An arginine on a helix of bacterial acylphosphatase marked the site studied here: in the starting complex, it lay against a phenylalanine of the binder and paired with two of its aspartates. The binder was a nanobody of 118 residues. All structures and binding effects described below were computed, and none was measured.

Target sequence: MKRMQVFFSGRVQGVGFRFTAERLARRFEVTGFVRNLEDGRVEVVAEGEEPELVRFLTAIRESGMKYHIENVETKWTEPVGTFRKFGINY

Starting nanobody: EVQLVESGGGVVQPGGSLRLSCAASGFIISRYAMYWYRQAAGIERELIATIFDGNDIYYVDSVKGRFTISRDNSENTMYLQMNSLRAEDTGLYYCARIRSVVRGPYYWGQGTLVTVSS

Numbering runs sequentially along each chain, without an antibody scheme. The arginine, target R61, faced the nanobody's CDR2 loop. CDR1 met target T58 and E62, while CDR3 reached across target R55 to R27. Every mutant was made from the best nanobody so far, called the template.

## Mutant 1

Checked in silico, Y to F at position 58, I to M at 98 and R to L at 103 looked like a wash. Binder F58 lost the hydrogen bond to target E50 but still lay against E50, V54 and W76. Binder M98 shifted from target R55 toward A59, and L103 gave up all steady contact, including a salt bridge to target E52. Those polar links seemed dispensable, although new packing by binder T50 and V101 may have compensated. The template stayed.

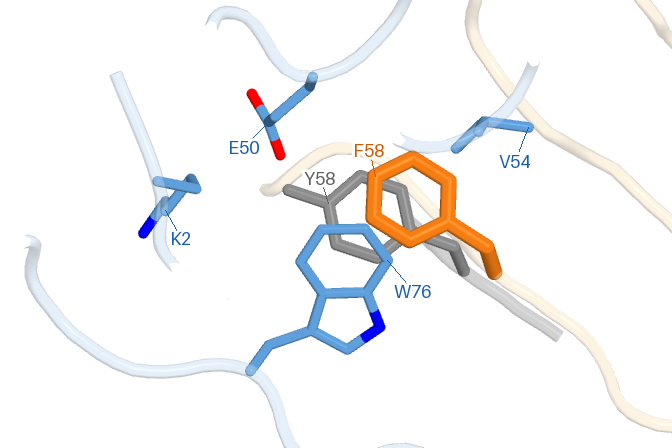
Y to F at position 58 near target E50, V54 and W76, with the old side chain gray, the new one orange and target residues blue. Dashes in these pictures mark polar contacts in a single prediction; the text follows the consensus of the predictions, so the two can differ.

## Mutant 2

Against the template, A to L at position 33, D to R at 53 and I to L at 98 were predicted to lose heavily on binding. No reliable complex emerged. Binder A33 had fitted against target T58, where leucine may have lacked room, and arginine at 53 replaced a partner of target R61 with a like charge. Neither explanation was isolated, and the mutant was dropped.

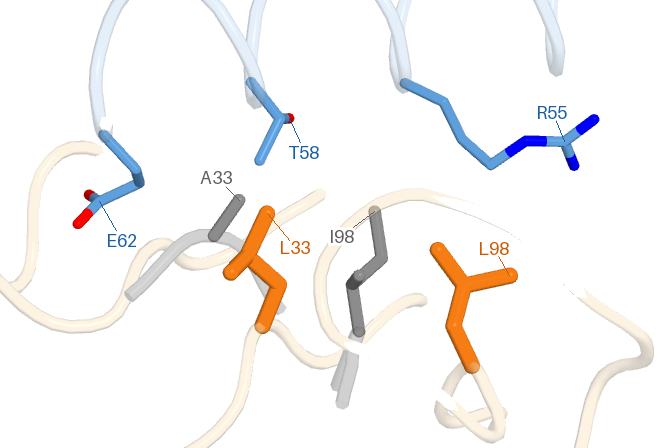
A to L at position 33 and I to L at 98, with target R55, T58 and E62.

## Mutant 3

With Y to D at position 58 and G to I at 104, modelled binding appeared greatly diminished. The mutant could not be placed with confidence and was set aside. Aspartate removed the ring covering target V54 and W76 and would have brought negative charge near E50. Isoleucine may also have strained the backbone through which binder G104 had bonded to target R55.

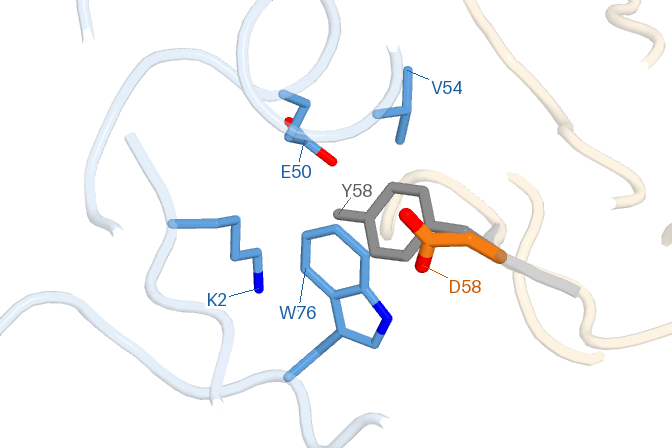
Y to D at position 58, laid onto the template's pose, near target E50, V54 and W76.

## Mutant 4

In silico, A to R at position 33 with R to W at 103 looked like a severe downgrade. The binding geometry was uncertain, leaving only the old contacts as a guide. A long, charged side chain may have crowded target T58 and E62, while tryptophan could not replace the salt bridge to target E52. Neither mutation was kept.

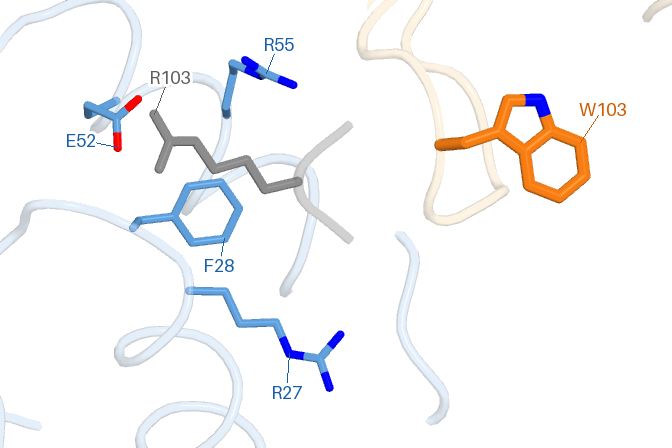
R to W at position 103, laid onto the template's pose, with target R27, F28, E52 and R55.

## Mutant 5

Compared with the template, I to M at position 98 and V to W at 102 won on predicted binding. Binder M98 covered target R55 and T58, as isoleucine had. Where V102 had reached only target R27, tryptophan spread over R23, L24 and R27, and binder V101 added contact with target A59. An indole suits both leucine and the long side chains of arginines, making it the likelier contributor, though it was not tested alone. This mutant became the template.

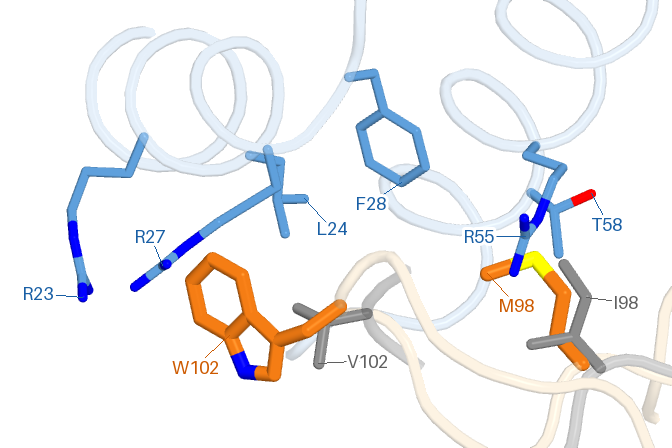
V to W at position 102 and I to M at 98, with target R23, L24, R27, R55 and T58.

## Mutant 6

In the presence of R to D at position 31 and G to P at 104, computed binding appeared diminished. Binder position 31 only grazed the target before and after. Proline, which restricts the backbone and lacks an amide hydrogen, lost the hydrogen bond that G104 had made to target R55. That loss was a plausible cause, and the template was retained.

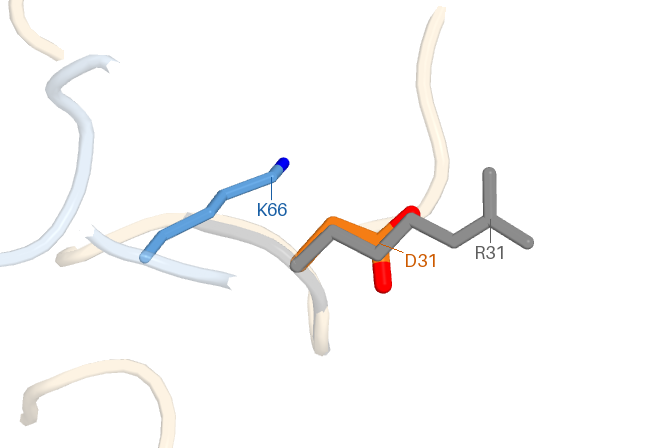
R to D at position 31, with target K66.

## Mutant 7

When modelled, D to S at position 53 with G to L at 54 seemed to make little difference. Serine surrendered the salt bridge and backbone hydrogen bond to target R61, while leucine reached N71 on a target strand. A loss and a gain may have cancelled, or both may have been small. Neither mutation was carried forward.

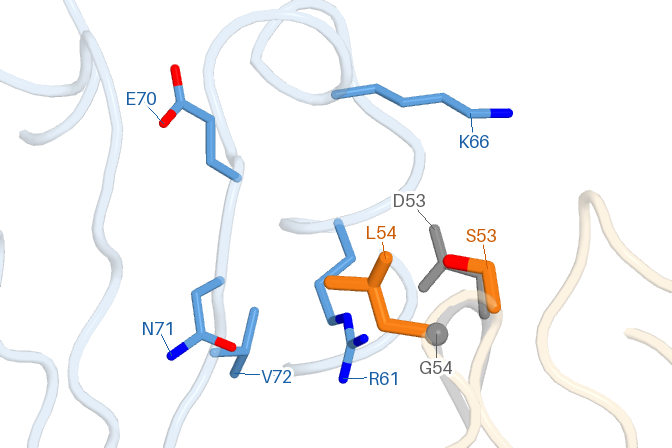
G to L at position 54 and D to S at 53, near target R61, K66 and N71.

## Mutant 8

Against the template, Y to R at position 58, M to E at 98 and V to F at 101 fell far behind in predicted binding. No dependable structure was obtained. Two residues that had supplied packing, over target V54 and W76 and over R55 and T58, had become charged, and burying charge is costly even near an opposite one. Phenylalanine may also have crowded target A59 and E62. The template stood.

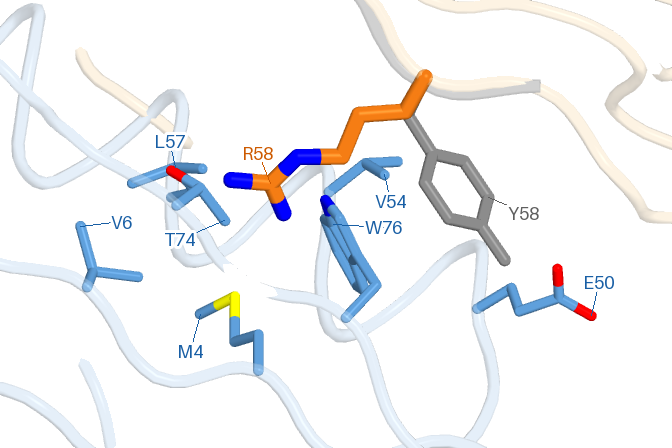
Y to R at position 58, laid onto the template's pose, near target E50, V54, L57 and W76.

## Mutant 9

With G to L at position 54, G to N at 104 and Y to L at 106, predicted binding appeared enhanced. Binder L54 again met target N71, and this time D53 remained and added a salt bridge to target K66. Binder N104 preserved the backbone bond to target R55, whereas L106 lost tyrosine's hydrogen bond and most of its contact with that arginine. Leucine beside an intact aspartate may have supplied the benefit, but the effects were not separated. All three mutations entered the template.

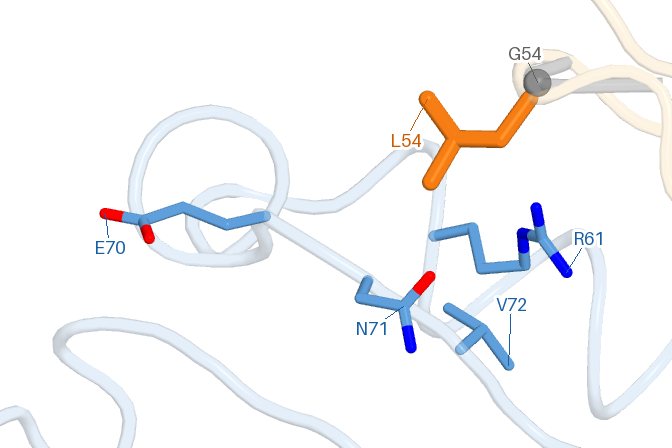
G to L at position 54, with target R61, E70, N71 and V72.

## Mutant 10

Checked computationally, R to D at position 31, Y to W at 58 and L to Y at 106 looked like an even trade. Binder position 31 bonded to target K66 through its backbone with either side chain. W58 reproduced tyrosine's contacts, and Y106 again rested on target R55, but binder Y35 drew away from target V54 and R55. Contact seemed merely redistributed, and the template was unchanged.

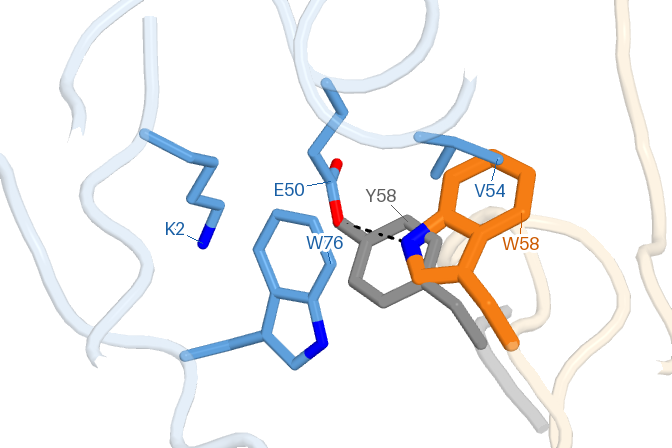
Y to W at position 58, with target K2, E50, V54 and W76.

## Mutant 11

Relative to the template, T to W at position 50 and R to W at 103 were expected to bind far more weakly. The mutant had no trustworthy placement and was discarded. Binder T50 had sat against target V54, probably with little room for an indole, and R103 had paired with target E52. Tryptophan at 103 had now accompanied two large losses, each time alongside another bulky mutation, so its share remained unknown.

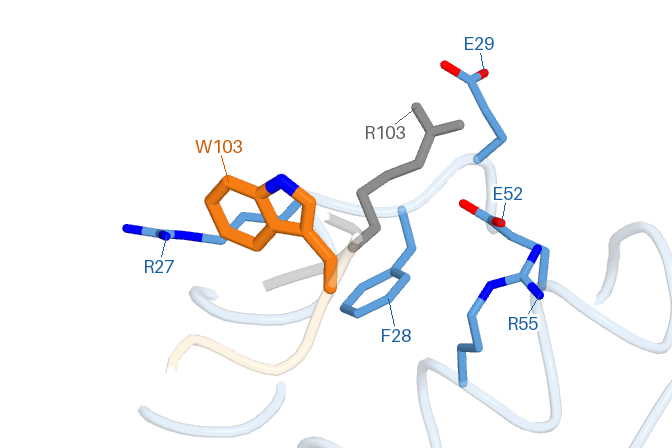
R to W at position 103, near target R27, F28, E52 and R55.

## Mutant 12

In the presence of N to G at position 55 and Y to W at 58, modelled binding appeared stronger. Binder position 55 made no lasting contact in either form, and W58 kept the hydrogen bond to target E50 and the packing against E50, V54 and W76. Elsewhere, binder Y32 met target E62, binder Y37 bonded to target R55, and binder F52 moved from target V54 to T58, while Y35 lost some packing. Since W58 had brought no net gain in mutant 10, glycine may have helped by letting CDR2 settle differently. Both mutations joined the template.

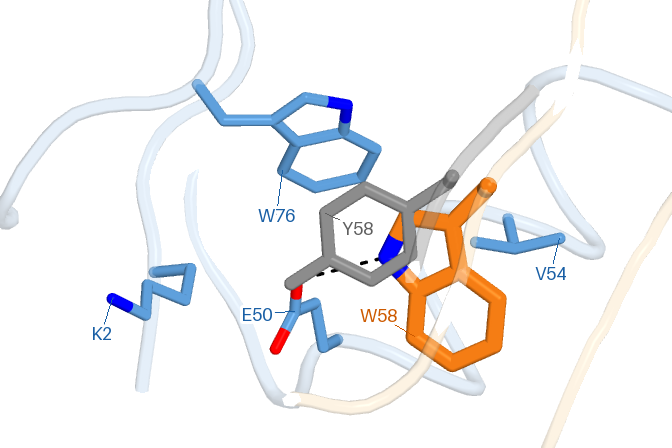
Y to W at position 58, beside target E50, V54 and W76.

## Mutant 13

In silico, Y to T at position 35 with D to W at 56 looked like a major downgrade. The complex could not be modelled reliably. Threonine was probably too short to reproduce tyrosine's hydrogen bond and packing with target T58, and tryptophan removed an acidic partner of target R61. Either could have been responsible, and neither was kept.

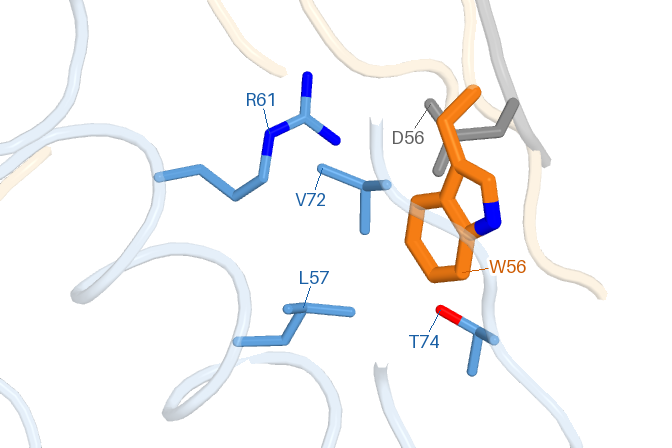
D to W at position 56, with target L57, R61, V72 and T74.

## Mutant 14

Against the template, Y to F at position 35, F to G at 52 and L to R at 54 lost by a wide margin in computed binding. Binder F35 still touched target T58 but lacked the hydroxyl to bond with it. G52 abandoned the contacts with target L57, T58 and R61. Binder R54 bonded to the backbone of target I69 and E70, yet placed positive charge beside R61. The new bonds apparently could not repay these costs, and the template stayed.

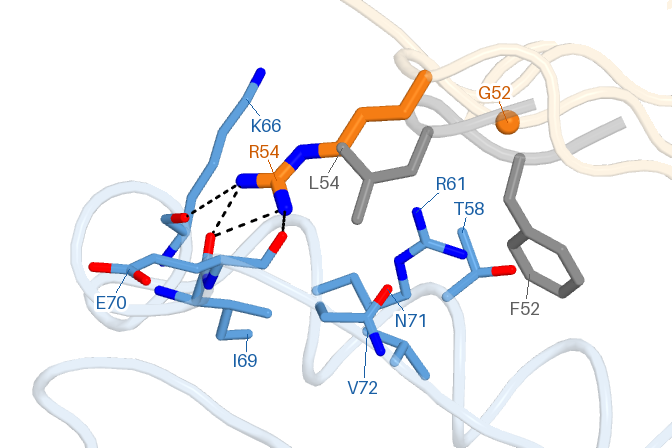
L to R at position 54 and F to G at 52, near target T58, R61, I69 and E70.

## Mutant 15

With D to I at position 53, Y to S at 59 and R to Y at 103, predicted binding appeared reduced. Isoleucine forfeited the salt bridges to target R61 and K66, the most evident cost. Binder Y59 had only brushed target E50, and Y103 kept the backbone bond to target R27. Binder A33 and M98 also lost some packing. The mutant was not adopted.

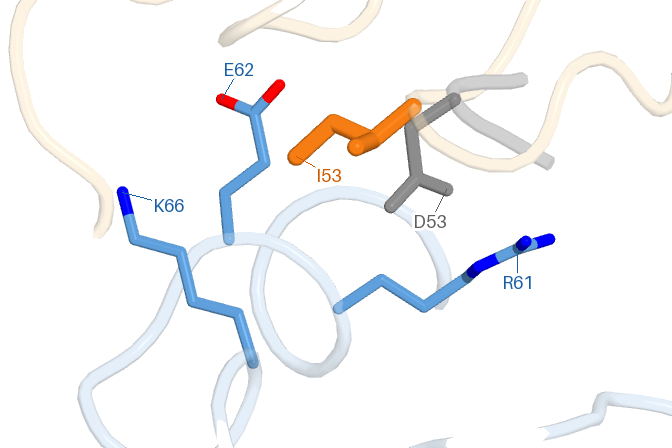
D to I at position 53, with target R61, E62 and K66.

## Mutant 16

When modelled, Y to F at position 32 and R to Q at 103 looked like a wash. The ring at binder position 32 lay against target E62 with or without its hydroxyl, and position 103 still held target R27 through its backbone. Neither contact seemed to need the atoms that had changed. The template was retained.

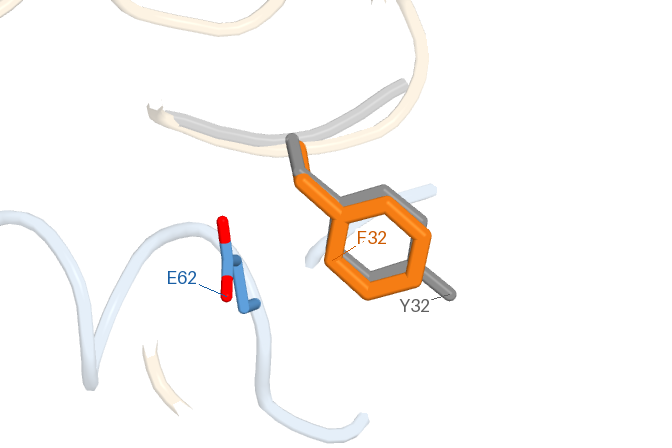
Y to F at position 32, with target E62.

## Mutant 17

Compared with the template, F to L at position 52, Y to V at 59 and R to K at 103 were predicted to bind much less well. Binder L52 touched target T58 and R61 but no longer reached L57. Nearby, target T58 lost its hydrogen bond from binder Y35 and its contact with binder A33. K103 kept its backbone bond and position 59 had been marginal, so loss of the ring was the likeliest cause, though an indirect role for Y59 could not be excluded. The mutations were dropped.

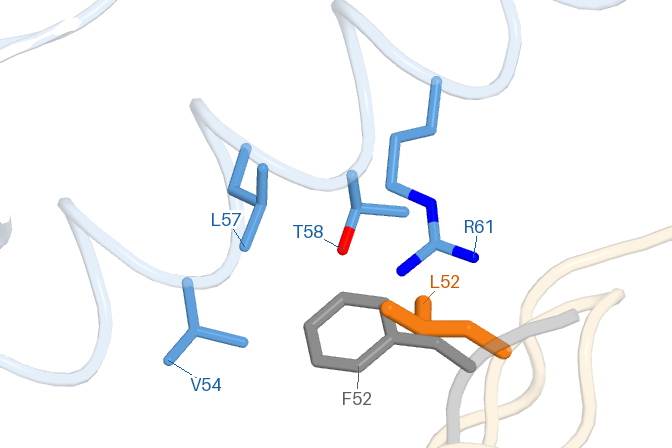
F to L at position 52, with target V54, L57, T58 and R61.

## The resulting interface

The best design was mutant 12, whose predicted binding was far better than that of the starting nanobody. It carried L54, G55 and W58 in CDR2, and M98, W102, N104 and L106 in CDR3.

Final nanobody: EVQLVESGGGVVQPGGSLRLSCAASGFIISRYAMYWYRQAAGIERELIATIFDLGDIWYVDSVKGRFTISRDNSENTMYLQMNSLRAEDTGLYYCARMRSVWRNPLYWGQGTLVTVSS

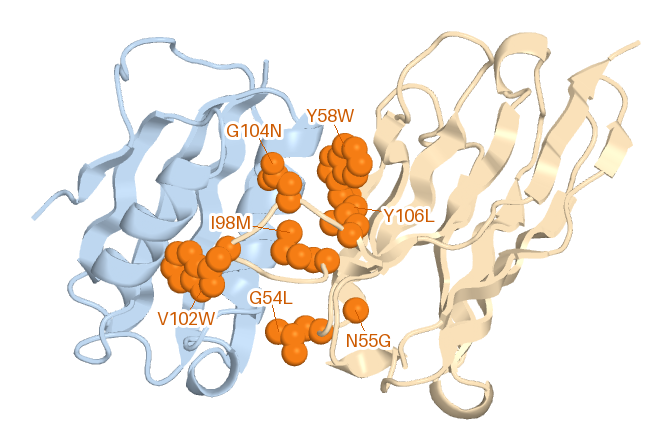
The final complex, with the target pale blue, the binder pale orange and side chains that differ from the start as orange spheres.

Because mutations always came in groups, the preferences of single positions were inferred. Along the target helix bearing V54, L57 and T58, the predictions favored binder aromatics interspersed with small residues: a hydrogen-bonding tyrosine at 35, phenylalanine at 52 and a ring at 58, with compact side chains at 33 and 50. Around target R61 and K66 they favored aspartates at binder positions 53 and 56, with leucine at 54 reaching target N71. In CDR3 they favored a nonpolar residue at 98, tryptophan at 102 against target R23 and L24, and glycine or asparagine at 104. Binder positions 31, 32, 103 and 106 tolerated some variation.

The changes to avoid, by the same predictions, were bulk at binder positions 33 and 50, charge at 58 or 98, proline or isoleucine at 104, positive charge near target R61, and loss of the aromatic side chains that covered the helix.